Designing a minibinder against a Zymomonas response regulator receiver protein

Target sequence: MASRILIVEDNELNLKLFCDLLRAHHFDVEPVRDGRGMIARAHSFMPDLIIMDIQLPHISGLELIGQIRKTKELCHIPIMAVTAYAAPEDEQKIRQAGATGYIAKPISVVRFLEAVKTLI

Starting binder sequence: MNEYEPLSREERIEILRRFERALAEMYRRRDDPRFRELYRHFEQLVEDLRRYLDGDEILFRIIADHLEFILREYREILRRAAQ

This is the structural model for those sequences.
Amino acid sequence: MASRILIVEDNELNLKLFCDLLRAHHFDVEPVRDGRGMIARAHSFMPDLIIMDIQLPHISGLELIGQIRKTKELCHIPIMAVTAYAAPEDEQKIRQAGATGYIAKPISVVRFLEAVKTLI
Amino acid sequence: MNEYEPLSREERIEILRRFERALAEMYRRRDDPRFRELYRHFEQLVEDLRRYLDGDEILFRIIADHLEFILREYREILRRAAQ
């Protein structure tokens, strides 16, 4: 059975790139463009990894990470944060919210695939 | 329609050089808010394409196709701005 990855990313170009890369590596991918519905999607999909863009419209990815960590059925799932902010204090906030790993935009394909393989 | 034959290294080099020329053209607008994120994304993917020059062909093609999508978006923004 293929490992299952849920991706929360509102940018159409980024989402397409991530899905293409992951599907080429034979992962089962659930794309989510609207963060407000992602908890329900995670329950129905039961991912092995969540990739979370921190900068989402309407709701913070940091808030969503926190909600995942407080949800019994989901709290164990590794979370890779994706962010436009690379400062050390931003990384610290992301880790404190409960992220398992972190990569900065613009996304390197090499770094993205290495991070996924490390966390899953 | 386009690809039942593997890309030769010469073909990969020509593809890379085409995107490098496009990157040089986009550089002039790297600080314009309408283009800045597209430019940075394109720049990173050109670097990735270089790394896959002798690497996995599927990944090389995925990166090249994505670069082409970014170029189309860039050119569409240019076209609208000219109106």
């Amino acid at each position: 059975m293929a490992s299952r990855i849920l991706i929360v990313e509102d940018n159409e170009l980024n989402l397409k790139l991530f899905c293409d890369l992951l599907r080429a590596h034979h992962f089962d991918v659930e794309p989510v463009r609207d963060g407000r519905g992602m908890i329900a999607r995670a329950h129905s999909f039961m991912p092995d990894l969540i990739i979370m863009d921190i900068q989402l419209p309407h709701i913070s990815g940091l808030e969503l990470i926190g909600q995942i960590r407080k949800t019994k059925e989901l709290c164990h799932i590794p979370i890779m944060a994706v962010t436009a902010y690379a400062a050390p204090e931003d990384e610290q906030k992301i880790r404190q919210a409960g992220a398992t790993g972190y990569i900065a935009k613009p996304i390197s394909v090499v770094r993205f695939l290495e991070a996924v393989k490390t966390l899953i | 329609m386009n690809e039942y034959e593997p890309l030769s290294r010469e073909e990969r080099i020509e593809i890379l050089r085409r995107f490098e020329r496009a990157l040089a053209e986009m550089y002039r607008r790297r600080d314009d808010p309408r283009f800045r994120e597209l430019y940075r994304h394109f720049e990173q993917l050109v670097e990735d394409l270089r790394r896959y020059l002798d690497g996995d062909e599927i990944l090389f093609r995925i990166i090249a196709d994505h670069l082409e999508f970014i170029l189309r978006e860039y050119r569409e923004i240019l076209r609208r701005a000219a109106q």

Nothing here is measured in the lab: every structure and outcome is a computer prediction.

1. The binder's Gln44, in its second helix, rests on the target's Pro106–Ser108 loop, and Ile63, in its third, meets target Val109. With Q44N and I63V, is predicted binding stronger or weaker? Neither; it is comparable to the baseline, which stays. Asn44 keeps Pro106 and hydrogen-bonds to the target's Ile107 backbone, while Val63 still reaches Val109. Shortening both while keeping their chemistry seems tolerable.

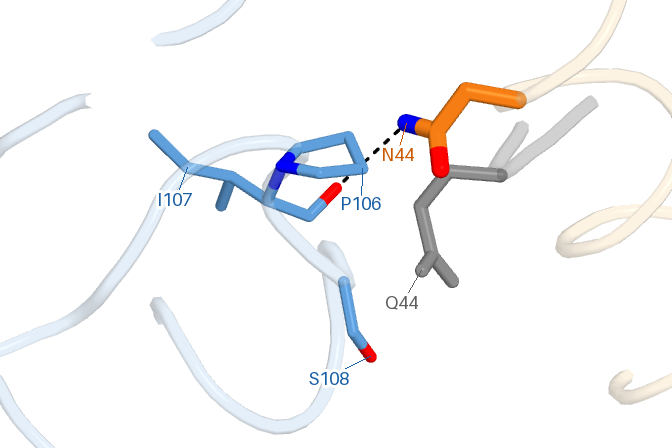
Q44N beside target Pro106, Ile107 and Ser108, with the old side chain gray, the new one orange and target residues blue. Throughout, dashed lines are the polar contacts of just the one model drawn; the text counts only contacts that most of the models share.

2. Besides Gln44 on the loop, the binder has Asp48 hydrogen-bonded to target Ser108 and the Val109 backbone, Tyr52 on target Val110, and His66 hydrogen-bonded to the target's Leu13 backbone. If we introduce Q44L, D48F, Y52L and H66Y, should we expect improvement? No, expect a steep decline. No reliable complex emerges. Phenylalanine cannot supply aspartate's hydrogen bonds, a plausible cost, though the replacements cannot be judged separately.

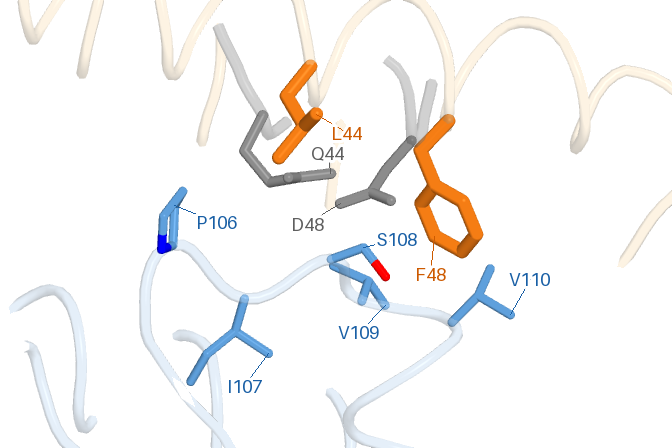
D48F and Q44L beside target residues Pro106 to Val110.

3. In the binder's third helix, Ile58 grazes target Ala24, and His66 lies against target Leu13 and Leu17. Would ordering I58T with H66K give a better predicted binder? No, a much worse one, with no dependable placement on the target. A charged lysine may sit poorly against leucines, but Thr58 could also be responsible.

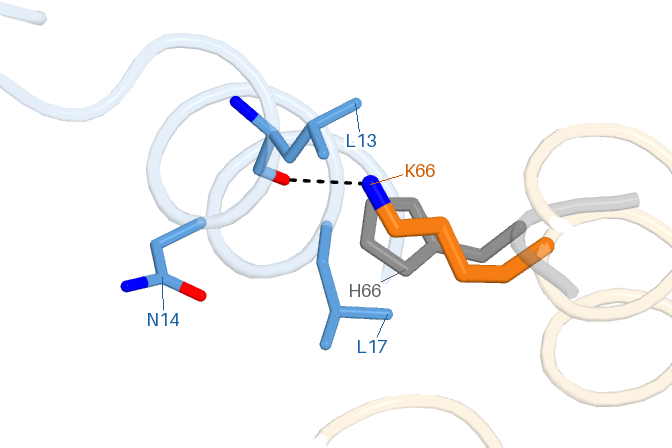
H66K beside target Leu13, Asn14 and Leu17.

4. The binder's Leu59, early in the third helix, leans on target His25. With L59N, is predicted binding stronger or weaker? About the same, so the baseline stays. Asn59 hydrogen-bonds to His25, and binder Arg51 gains contact with target Val110. Histidine offers both a flat face and polar nitrogens, which may let a hydrogen bond substitute for packing.

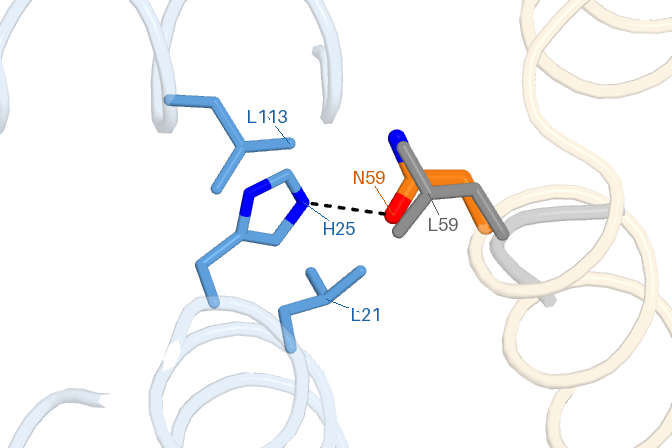
L59N beside target Leu21, His25 and Leu113.

5. The binder's Asp48 hydrogen-bonds to target Ser108 and Val109, while Ile58 only skims target Ala24. Should we expect D48T with I58W to help? No, expect a large decline, with no trustworthy arrangement of the chains. Threonine lacks the carboxylate that suits a serine hydroxyl and a backbone amide, although the bulky tryptophan may be disruptive too.

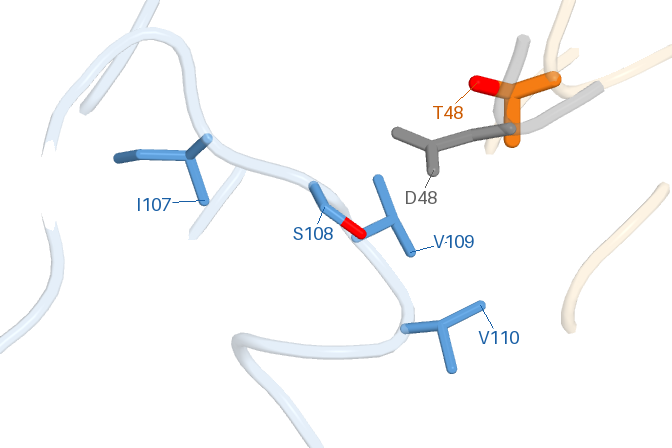
D48T beside target residues Ile107 to Val110.

6. The binder's Arg40, in the second helix, lies against target Pro106. Would ordering R40I give a better predicted binder? No, a worse one. Ile40 still meets Pro106, and binder His66 adds contact with target Lys16, so the contacts do not explain the decline. A branched, greasy side chain may simply be awkward here.

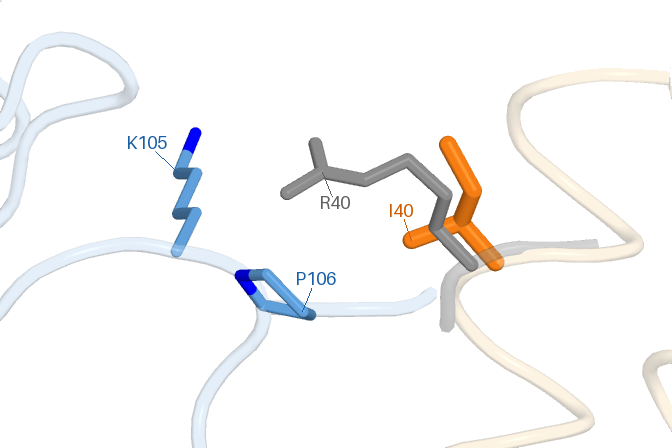
R40I beside target Lys105 and Pro106.

7. The binder's Phe19, in the first helix, has no lasting target contact, and Arg51, in the second, brushes target Val110. With F19H and R51L, is predicted binding stronger or weaker? Stronger, and this variant becomes the baseline. His19 makes no lasting contact either, and Leu51 only brushes Val110. Leucine may be a better neighbor for valine than arginine is, but the contacts neither explain the gain nor assign it to one replacement.

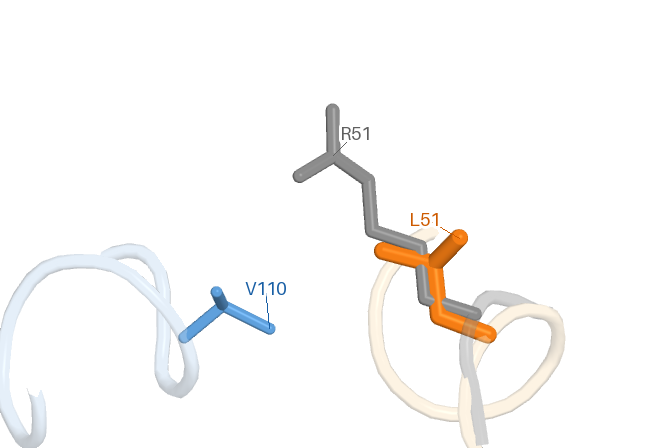
R51L beside target Val110.

8. The binder's Gln44 rests on target Pro106 and Ser108, and its neighbor Leu45 lightly touches target Leu17, Ile107 and Val109. If we introduce Q44Y and L45Y, should we expect improvement? No, expect a sharp decline. Both tyrosines pack against the target loop and hydrogen-bond to its backbone, and binder residues 37, 38 and 41 gain contacts. However, binder Asp48 loses its packing on target Val109, as does Ile62 on target Asp20. The large rings may prop the established interface apart.

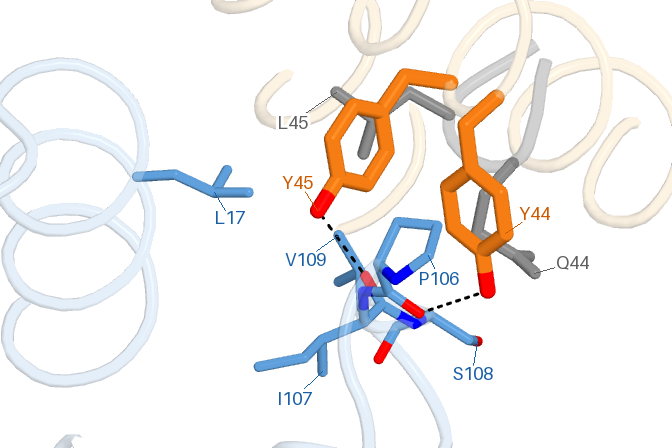
Q44Y and L45Y beside target Leu17 and Pro106 to Val109.

9. The binder's Arg40 and Gln44 face target Pro106, Leu59 meets target His25, and Ile62 covers target Asp20 and Leu21. Would ordering R40E, Q44E, L59W and I62T give a better predicted binder? No, a far worse one, without a credible bound structure. Added charge by the loop, extra bulk at 59 and less hydrophobic cover for Leu21 are all possible causes.

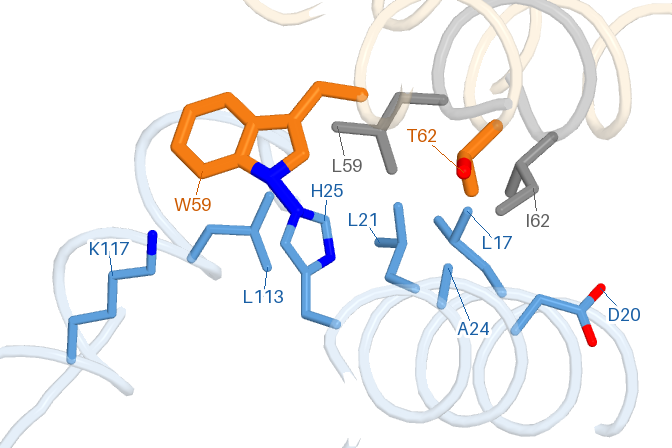
L59W and I62T beside target Asp20, Leu21, His25 and Leu113.

10. The binder's His66 sits against target Leu13 and Leu17. With H66Y alone, is predicted binding stronger or weaker? Much weaker. Tyr66 touches the same leucines, so the contacts give no clear reason; its longer ring may fit poorly against this target helix. This replacement could also account for much of the decline in variant 2.

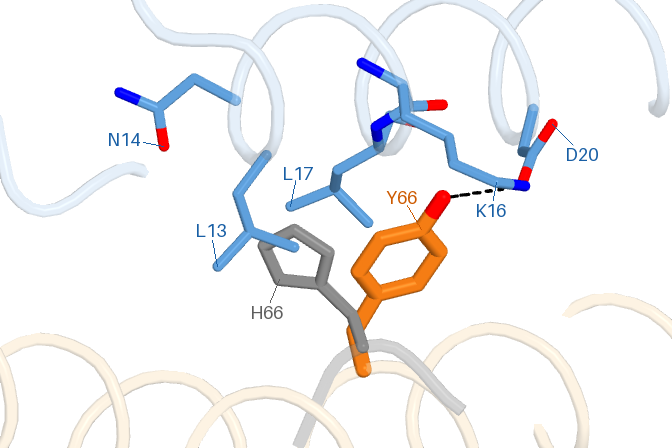
H66Y beside target Leu13, Lys16 and Leu17.

11. The binder's Tyr52, late in the second helix, skims target Val109, Val110 and Leu113, while Leu59 meets target His25. Should we expect Y52P with L59E to help? No, expect a decline. Glu59 hydrogen-bonds to His25, but Pro52 has no lasting contact. Since a polar residue at 59 is tolerated in variant 4, suspicion falls on the helix-disrupting proline, though glutamate's charge may also matter.

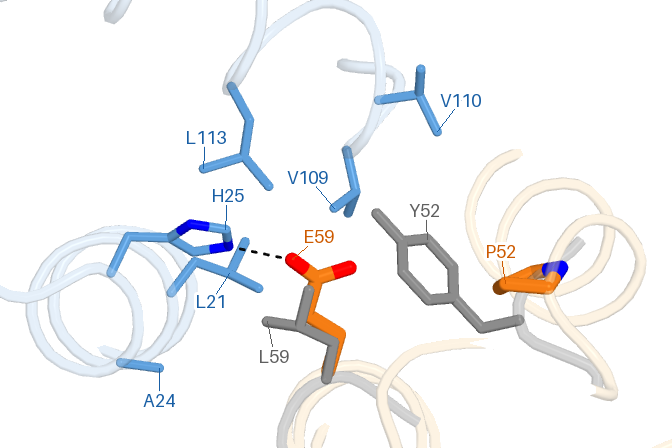
L59E and Y52P beside target His25, Val109, Val110 and Leu113.

12. The binder's Arg40 now just grazes target Pro106, and His66 rests on target Leu13 and Leu17. Would ordering R40A with H66Q give a better predicted binder? Yes, and it becomes the baseline. Ala40 still grazes Pro106, while Gln66 packs against Leu17 and hydrogen-bonds to the Leu13 backbone. A slim, neutral amide may fit where tyrosine does not, but helix-friendly alanine could share the credit.

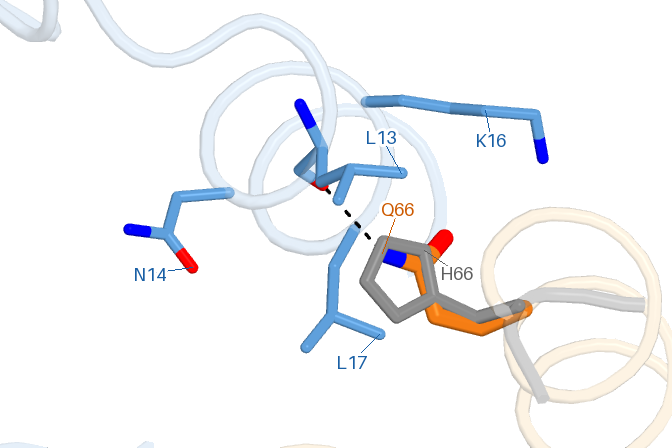
H66Q beside target Leu13, Lys16 and Leu17.

13. In the binder's third helix, Ile62 covers target Asp20 and Leu21, and Phe69 covers target Leu13 and Lys16. With I62M and F69Y, is predicted binding stronger or weaker? Far weaker, and the binder finds no reliable position. Methionine loses isoleucine's compact shape and tyrosine adds a polar tip, either of which might spoil a close fit.

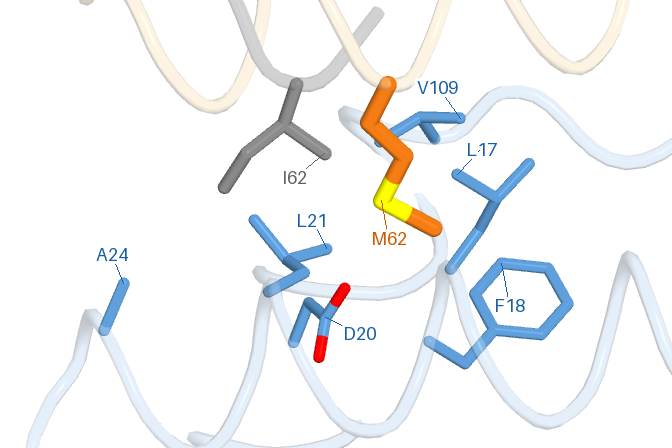
I62M beside target Leu17, Asp20, Leu21 and Ala24.

14. The binder's Phe69 lies on target Leu13 and Lys16. If we introduce F69L alone, should we expect improvement? Yes, improvement is expected, and this becomes the baseline. Leu69 keeps both partners. A smaller aliphatic side chain probably nests better than a ring against leucine and the hydrocarbon stem of lysine.

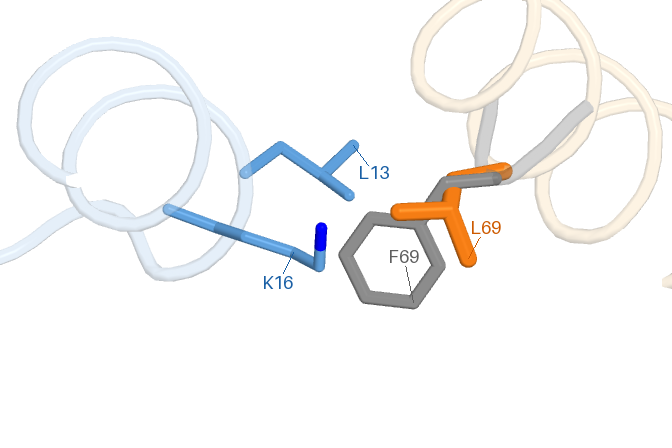
F69L beside target Leu13 and Lys16.

15. The binder's Leu59 meets target His25, and Ile62 meets target Asp20 and Leu21. Would ordering L59Y with I62Q give a better predicted binder? No, a worse one. Tyr59 also reaches target Leu113, and Gln62 keeps Leu21 and hydrogen-bonds to His25, but the binder shifts. Its Gln66 trades the target's Leu13 backbone for that of Leu17, and its Asp48 bonds to target Ser108 but stops packing on Val109. The new contacts apparently do not repay the displacement.

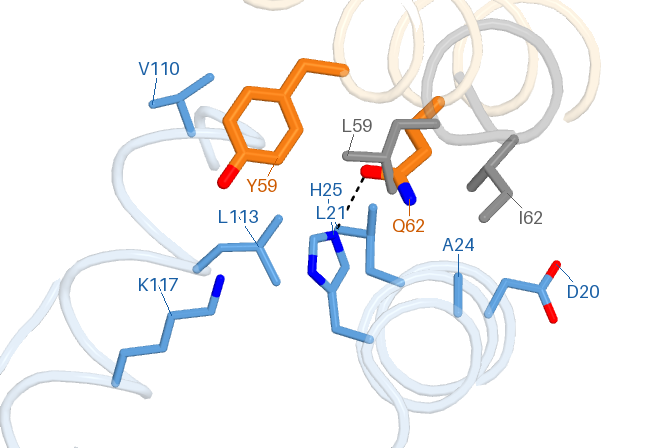
I62Q and L59Y beside target Asp20, Leu21, His25 and Leu113.

16. The binder's Ser8, in a loop, has no lasting target contact. Its His41 lightly touches target Asn14, Leu17 and Pro106, its Leu51 target Val110, and its Glu73 target Leu13. With S8T, H41S, L51Y and E73A, is predicted binding stronger or weaker? Stronger, and all are kept. Tyr51 packs on Val110, while Thr8, Ser41 and Ala73 make little or no contact. Binder Asp48 regains its hydrogen bond to target Ser108, and Gln44 leaves target Ile107. Better cover for Val110 and less crowding at 41 may help, but neither is tested alone.

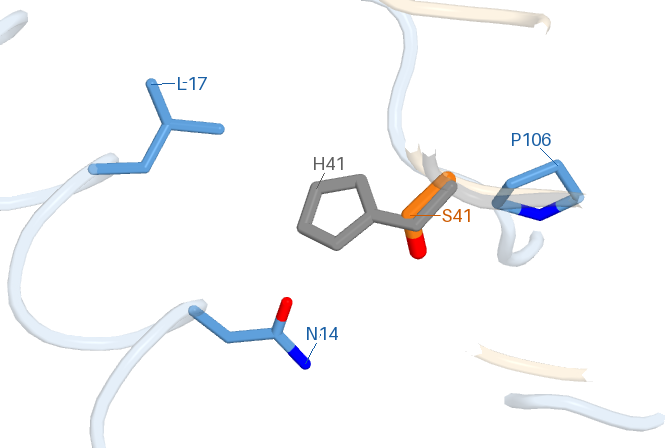
H41S beside target Asn14, Leu17 and Pro106.

Variant 16 is the best overall, predicted to bind far better than the start, with a confidently modelled interface. It carries S8T, F19H, R40A, H41S, R51Y, H66Q, F69L and E73A.

Final binder sequence: MNEYEPLTREERIEILRRHERALAEMYRRRDDPRFRELYASFEQLVEDLRYYLDGDEILFRIIADQLELILRAYREILRRAAQ

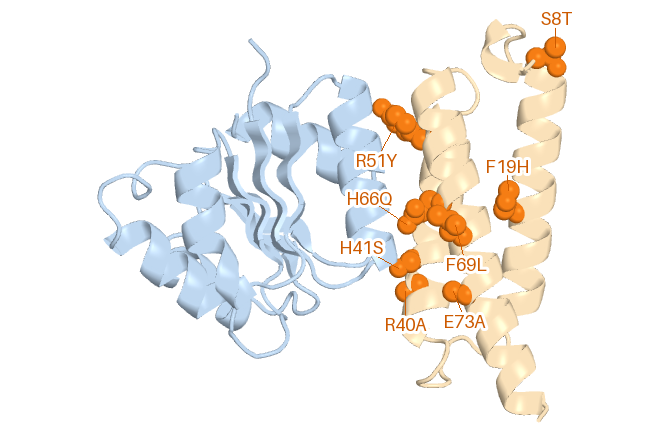
The final complex, with the target pale blue, the binder pale orange and side chains that differ from the start as orange spheres.

The predictions favor a binder that holds this target with two helices. On the binder's second helix, they favor a modest amide at 44 against the target's Pro106–Ser108 loop, aspartate at 48 to hydrogen-bond with Ser108 and the Val109 backbone, and tyrosines at 51 and 52 over Val110. On the third, they favor aliphatic residues at 62, 63 and 69, against target Leu21, Val109 and Leu13 respectively, and glutamine at 66 to reach the Leu13 backbone. Position 59 accepts leucine or asparagine beside target His25.

The clearest replacements to avoid, each tested alone, are tyrosine at 66 and isoleucine at 40. The predictions also disfavor paired tyrosines at 44 and 45, proline at 52, and replacing Asp48 or Ile62, though that evidence comes only from combined replacements. Throughout, they favor side chains that fit the existing interface over bulk that merely adds contacts.